Side chains at the interface of a minibinder and arsenate reductase

The target is arsenate reductase from Nonomuraea, possibly a single domain of it: MEIWINPACSKCRSALSVLDAEAAEYTVRRYLDDPPDEAEIREVLTRLGLEPWDIARTGEARAAELGMDAWPRDAQTRDRWICALAEHPILIQRPIITADDGSAVIGRSEEAVRDALSRPSPGDAGA

The starting binder has 86 residues: NGGGGSSSEERRRRRMRELDREFERYRRKIERLIERYEREIRSGELGEKLRKFKEKFENLMKKDDDVFLDELLYELERIYREYKAQ

Here is the predicted structure of the unmutated complex.
């Protein structure tokens, strides 16, 4: 299990507190210091079951400067969104919790963090 | 999992204290930059943007829930970059 942390984000500290209370084993990634490239963002989106615009912080000044609120949210612009997240990792929603079973969550609530802890072994996501 | 002789619980508590200190460093940096930029940007459209930013920042600090100091810092520095580019 890996958790992506931004120390400037209060939700990241909340998620760590839940993991620690459950004695979870995890590694911390400071993703602004060790940013994901486009390939890793694609992998994380697959693990989350989300699209890049679902994890982009479009309400913030950095996104407004890029004009992202005007970008279409479709197959033709998907790579543009992924490129923007790789170039501007501050726009990535946090914390992201990735599990060894190939799943992931956005850990912005205690329920979401505990959901990551309850994920079954690989293969259970099949039909 | 860090190296060293500390227990896992002690490492977790130390990490949490360090994250709290980092959060406070962001907060104080923003406060210092607001004071500095207020002395340089006194009027006009960018002066109004700075005043609105300060009010937003102060309101967010009072609530202390779901705070994004990294985006606030970026927004503040963008105002100053626009000022210097004029």
């Amino acid at each position: 299990m890996e958790i992506w942390i931004n120390p400037a984000c209060s939700k990241c500290r909340s998620a760590l507190s839940v993991l620690d209370a459950e004695a979870a084993e995890y590694t911390v990634r400071r993703y602004l210091d060790d940013p994901p490239d486009e390939a890793e963002i694609r992998e994380v989106l697959t693990r989350l079951g989300l699209e890049p615009w679902d994890i982009a912080r479009t309400g913030e000044a950095r996104a407004a400067e890029l004009g992202m609120d005007a970008w279409p949210r479709d197959a033709q612009t998907r790579d543009r969104w992924i490129c923007a997240l790789a170039e501007h990792p501050i726009l990535i929603q946090r914390p992201i919790i990735t599990a060894d079973d190939g799943s992931a969550v956005i850990g912005r609530s205690e329920e979401a963090v505990r959901d990551a802890l309850s994920r079954p072994s690989p293969g259970d996501a099949g039909a | 999992n860090g190296g060293g002789g500390s227990s896992s619980e002690e490492r977790r508590r130390r990490r949490m204290r360090e994250l709290d200190r980092e959060f406070e460093r962001y907060r104080r940096k923003i406060e210092r930059l607001i004071e500095r930029y207020e002395r340089e940007i006194r009027s006009g459209e960018l002066g109004e943007k700075l005043r609105k930013f300060k009010e937003k920042f102060e309101n967010l600090m009072k609530k202390d829930d779901d705070v994004f100091l990294d985006e606030l810092l970026y927004e503040l520095e963008r105002i100053y970059r626009e000022y210097k580019a004029q």

The site centres on target residues N6 to R13, where a loop runs into a helix. The binder's first helix lies along target P7, R13 and L16, reaching Y26, V28 and R30. A binder loop and the start of the third helix form backbone hydrogen bonds with target S10 and A8, beside a charged patch comprising target R57, E60, R94 and R108. The third helix continues past target A61, R62 and E65.

All structures and outcomes here are computed, and none has been checked by experiment. Each candidate is built on and compared with the current lead, initially the starting binder. Substitutions always refer to the binder.

The first candidate is Y74F, in the third helix, and the prediction is essentially unchanged. Tyrosine rests against target A61 and R62 and hydrogen bonds to R62 and E65. Phenylalanine gives up those bonds but touches all three residues, suggesting that the hydroxyl adds little. The starting binder remains the current lead.

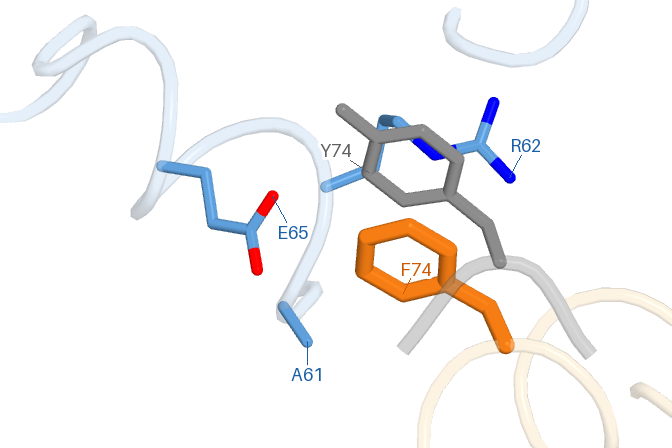
Y74F beside target A61, R62 and E65, with the old side chain gray, the new one orange and target residues blue, as in all the close-ups. Throughout, dashed lines are the polar contacts of just the one model drawn; a bond that most other predictions lack is treated as absent in the text.

With E71Y, also in the third helix, the modelled interface deteriorates. The glutamate sits against target E60, an apparent charge clash, yet with tyrosine the binder cannot be placed reliably. Perhaps the ring is too bulky, or the acid suits the nearby target arginines. The glutamate stays.

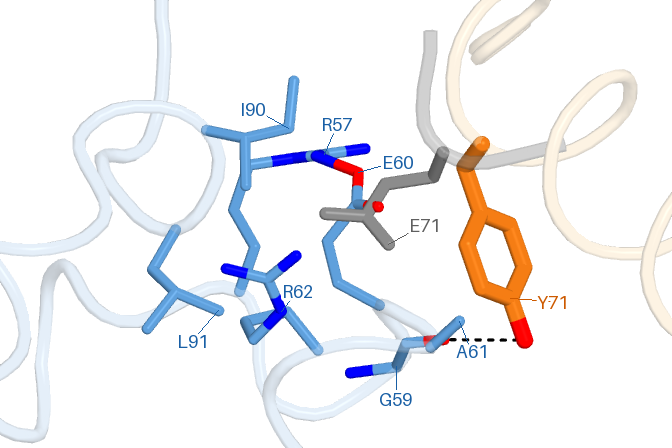
E71Y near target R57, E60, A61 and R62.

R78H comes out level in the prediction. This third-helix arginine only grazes target A61 and E65, whereas histidine lies against E65 and hydrogen bonds to it. An extra bond at the edge of the site brings no evident gain, and the substitution is not kept.

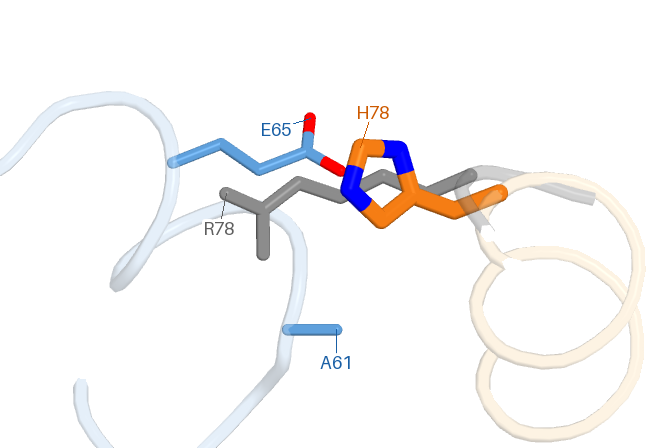
R78H beside target A61 and E65.

Combining L19I with Y74F improves the modelled interface. In the first helix, leucine touches target I5 and P7, while isoleucine touches P7 and R13. Position 74 again loses its hydrogen bonds, and binder R12 gains a salt bridge to target E25. Since Y74F alone was neutral, isoleucine is the likelier cause, perhaps because its branching fits this surface better. Both substitutions enter the current lead.

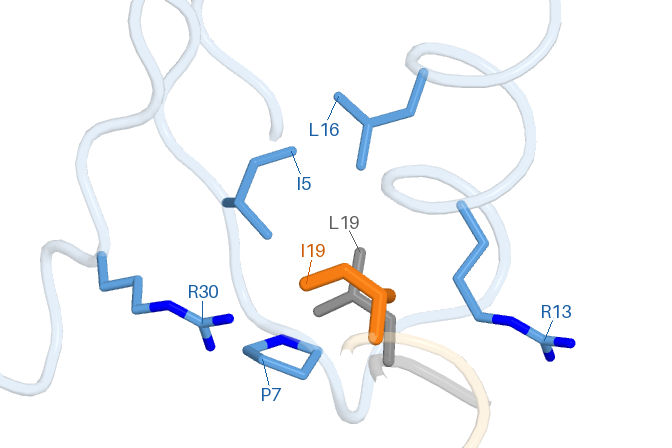
L19I among target I5, P7, R13, L16 and R30.

E22K with D65L falls far behind in the prediction. In the first helix, E22 lies against target P7 and forms a salt bridge with R30, while D65 in the binder loop only brushes target S10. The variant has no dependable placement. A lysine facing an arginine is a plausible cause, but the leucine may contribute too, and neither is kept.

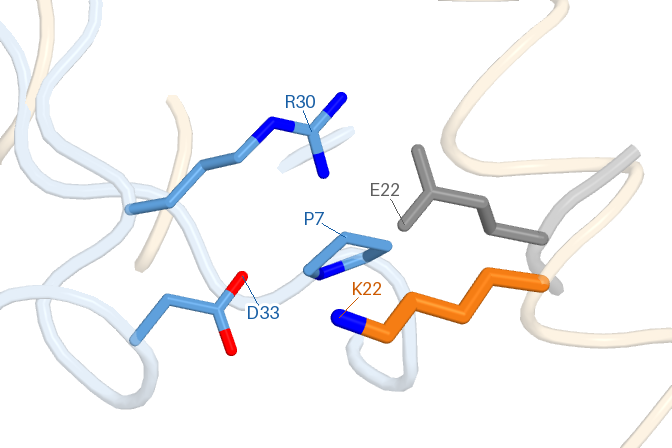
E22K laid onto the earlier design's pose, near target P7, R30 and D33.

The pair V67Q and R81P makes the modelled interface deteriorate. Glutamine in the loop preserves the backbone hydrogen bonds to target S10 and adds side-chain contact there. Proline removes the salt bridge from position 81 to target E65 and may distort the third helix. Binder F68 also shifts from target R57 and R94 toward E60. The proline looks more suspect, though it is not isolated, and both are dropped.

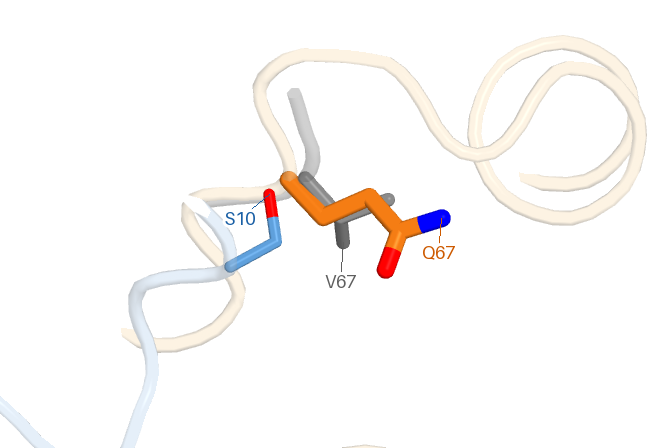
V67Q beside target S10.

D70W together with E71H comes out far behind in the prediction. Binder D70 hydrogen bonds to target N6 and nestles against A8 and I90, and E71 in the current lead hydrogen bonds to the backbone of target A61. With both acids replaced by rings, no convincing complex emerges. Crowding and lost polar contacts are both plausible, and the acids stay.

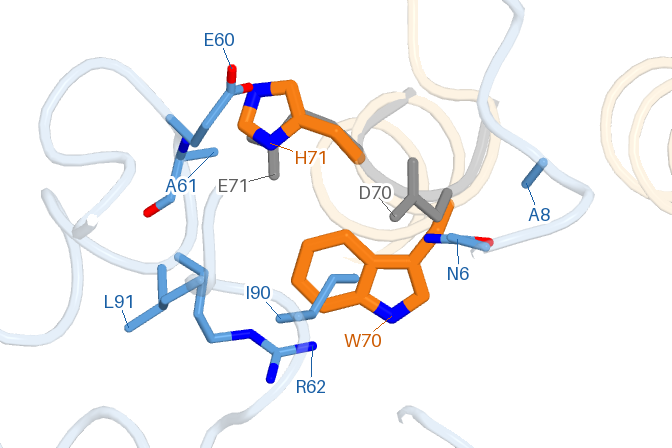
D70W and E71H laid onto the earlier design's pose, near target N6, A8, E60, A61 and I90.

For R12I with R81I, the modelled interface deteriorates. These arginines lie at opposite ends of the site: binder R12 bonds to target E25 and the backbone of A24, and binder R81 pairs with target E65. Isoleucine can supply none of these interactions, which may explain why the binding position becomes uncertain. The pair is discarded without showing which arginine matters more.

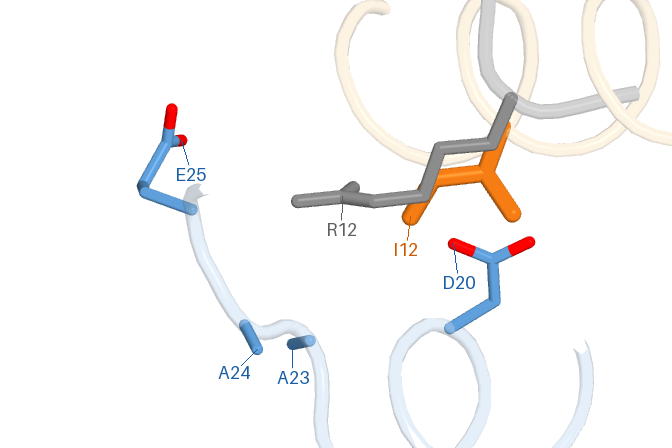
R12I near target D20, A23, A24 and E25.

Y26W plus E71R brings a large deterioration in the modelled interface. Binder Y26, in the first helix, touches target A8, and the variant cannot be positioned with confidence. Arginine at 71 might seem a natural partner for target E60, but it also brings positive charge near target R57 and R62. The larger tryptophan could equally be responsible, and neither is retained.

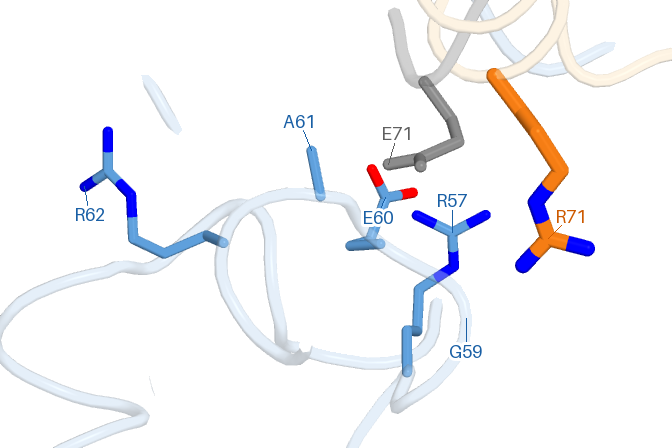
E71R near target R57, E60, A61 and R62.

S43G with Y83W leaves the prediction about where it was. Position 43 is in a loop and position 83 near the end of the third helix, and neither makes lasting contact with the target before or after. The current lead stands.

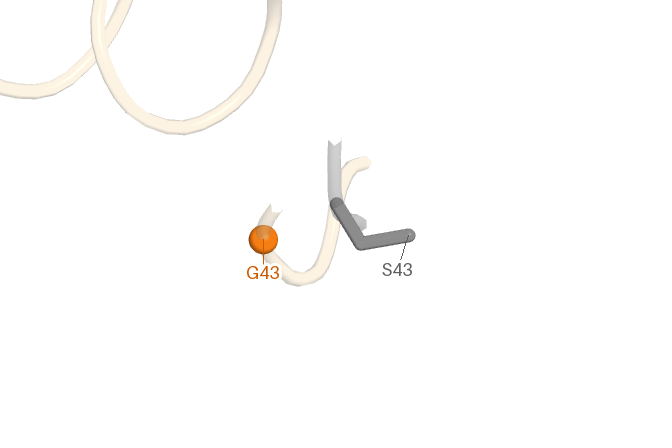
S43G, with no target residue close enough to be drawn.

R12K and D20F, both in the first helix, put the design far behind in the prediction. Lysine keeps the charge that faces target E25, though with fewer hydrogen-bonding options than arginine. Phenylalanine replaces the acid that pairs with target R13. No reliable complex is obtained, and either change could be the reason, so both are set aside.

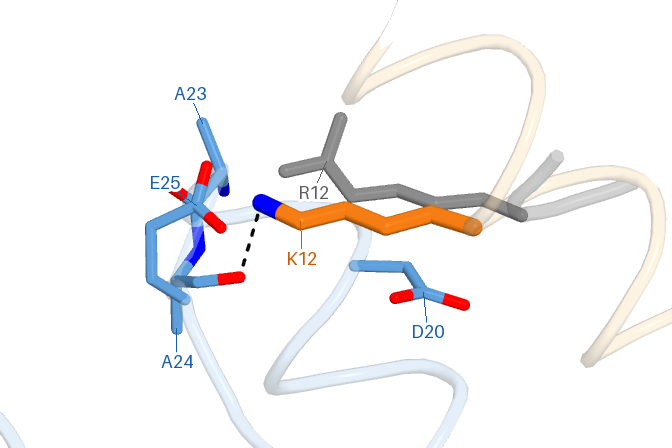
R12K near target D20, A23, A24 and E25.

Under I19V, the modelled interface deteriorates. Isoleucine contacts target P7 and R13, and with valine the binder has no well-defined placement. Valine shares isoleucine's branching but is a carbon smaller than either isoleucine or leucine, so this spot seems to need reach as well as shape. Isoleucine stays.

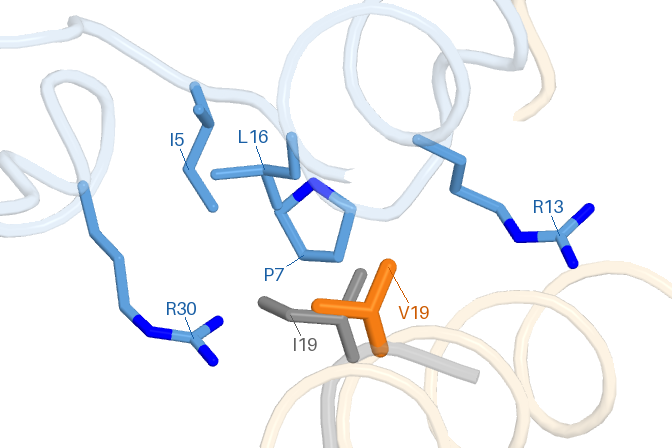
I19V among target I5, P7, R13, L16 and R30.

The loop substitution F68L makes no real difference to the prediction. Phenylalanine lies against target R57 and R94, whereas leucine contacts A8, C9, I90 and R94. Elsewhere, binder R12 loses its salt bridge to target E25. The ring appears dispensable, but a different nonpolar side chain offers no net gain and is not adopted.

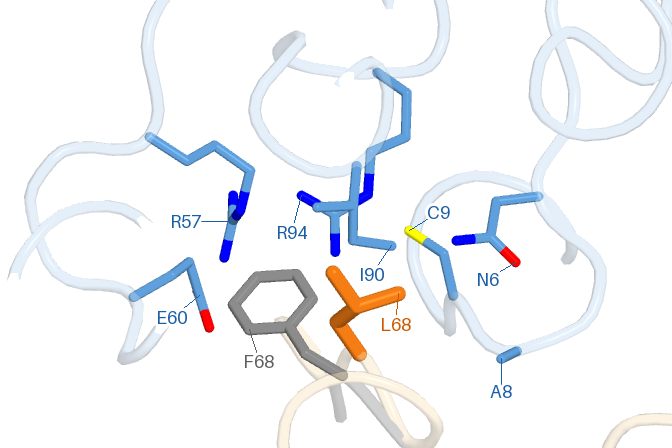
F68L among target A8, C9, R57, I90 and R94.

Reverting with F74Y also ends in a tie in the prediction. The hydrogen bonds to target R62 and E65 return, and the ring still touches both residues and A61. This supports crediting the earlier gain to L19I, and phenylalanine remains in the current lead.

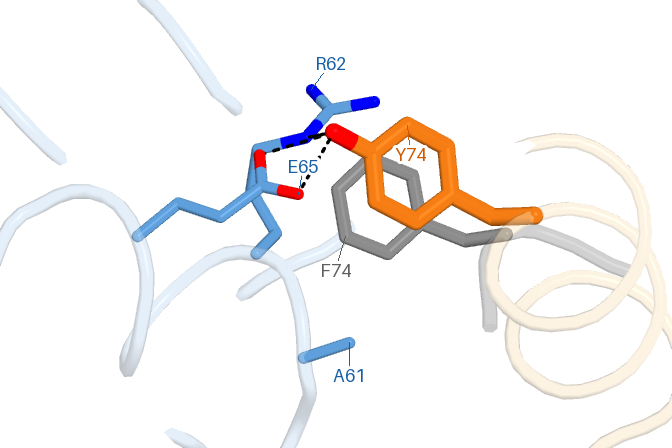
F74Y beside target A61, R62 and E65.

D20N with R78L comes out ahead in the prediction. Asparagine turns the salt bridge with target R13 into a hydrogen bond, and leucine, like the arginine before it, only skims target A61 and E65. Binder I19 gains contact with target L16, hinting at a snugger first helix. The contacts do not establish which substitution helps, and both join the current lead.

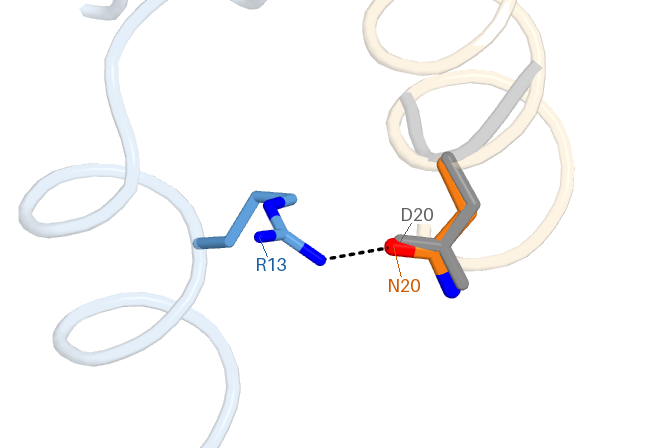
D20N beside target R13.

With F68N, the modelled interface improves by a large margin. The ring that lay against target R57 and R94 gives way to a small amide that hydrogen bonds to R94. Binder E71 now forms salt bridges with both arginines, while losing its bond to the backbone of target A61, and binder D64 loses a salt bridge to target R13. A reasonable inference is that a small polar residue lets the arginines reach charged and polar partners, an advantage that phenylalanine and leucine do not offer. This becomes the current lead.

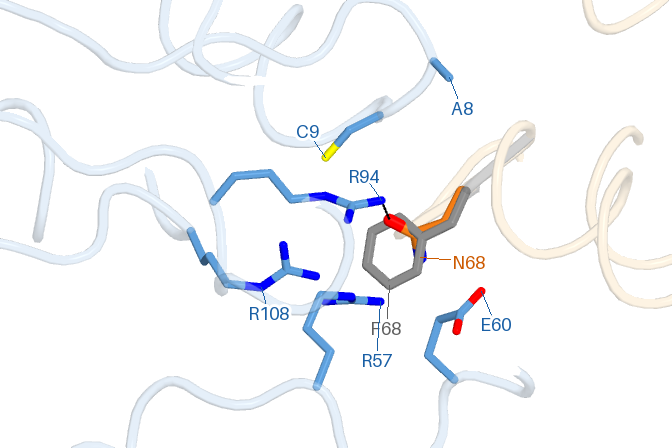
F68N among target A8, C9, R57, E60, R94 and R108.

K52E leaves the modelled interface much the same. It reverses a charge in the second helix, where neither side chain has a persistent contact with the target, and it is not carried forward.

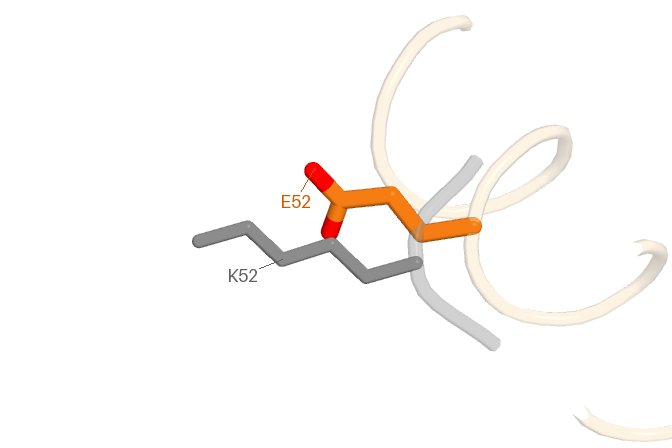
K52E, with no target residue close enough to be drawn.

L46Y with V67I draws level in the prediction. Position 46, in the second helix, stays clear of the target. Isoleucine at 67 adds contact with target S10 and preserves the backbone hydrogen bonds, as glutamine did, so those bonds seem tolerant of the side chain. The current lead is unchanged.

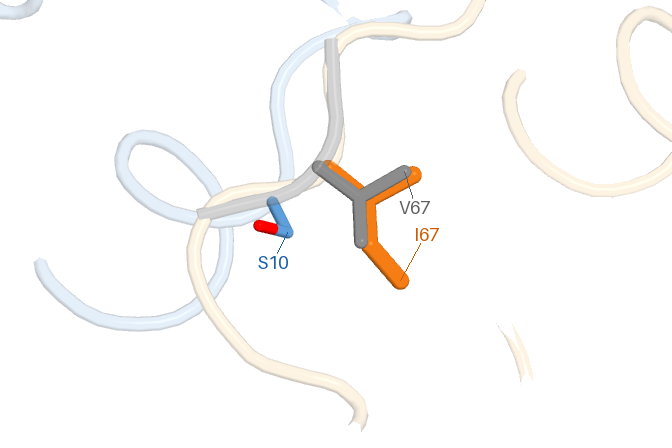
V67I beside target S10.

N20I with E71K sends the design far behind in the prediction. Isoleucine cannot reproduce the hydrogen bond to target R13, and lysine puts positive charge where glutamate paired with target R57 and R94. The binder's placement becomes unreliable. Both changes are chemically unpromising, their effects cannot be separated, and neither is kept.

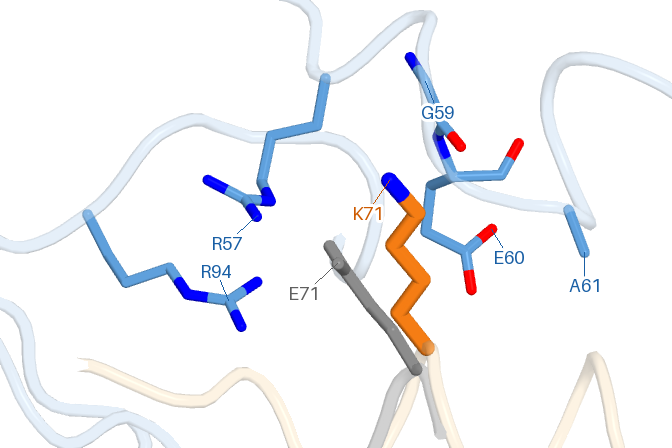
E71K laid onto the earlier design's pose, near target R57, E60, A61 and R94.

The best design overall carries L19I, D20N, F68N, Y74F and R78L. It comes out far ahead of the start in the prediction, with a confidently modelled interface: NGGGGSSSEERRRRRMREINREFERYRRKIERLIERYEREIRSGELGEKLRKFKEKFENLMKKDDDVNLDELLFELELIYREYKAQ

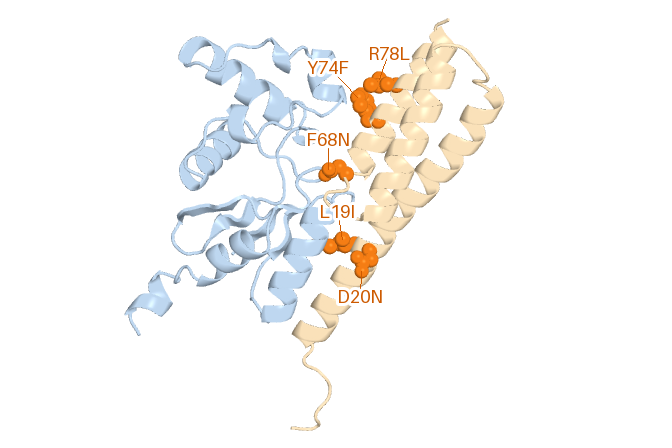
The whole final complex, with the target pale blue, the binder pale orange and side chains that differ from the start as orange spheres.

What the predictions favor most clearly is a polar, acidic face toward target R57 and R94. That means a small polar residue at binder 68, where asparagine beats phenylalanine, alongside D70 and E71. Glutamate at 71 is worth keeping despite its proximity to target E60: every candidate with a ring or a positive charge there falls behind, although only tyrosine is tested alone. Next to this patch, the backbones of binder 67 and 69 hold target S10 and A8.

Along the first helix, the predictions favor isoleucine at 19 against target P7, R13 and L16, ahead of both leucine and valine. Binder R15, M16, F23 and Y26 supply the surrounding contacts, though their individual importance is untested. Paired substitutions suggest, less firmly, keeping a small polar residue at 20 for target R13, an acid at 22 for target R30, and arginines at 12 and 81 for target E25 and E65. Position 74 accepts phenylalanine or tyrosine, while added hydrogen bonds at that edge and changes away from the interface bring no predicted gain. The things to avoid are trimming position 19, crowding positions 70 and 71, and replacing the polar partners of the target's arginines with nonpolar or positive side chains.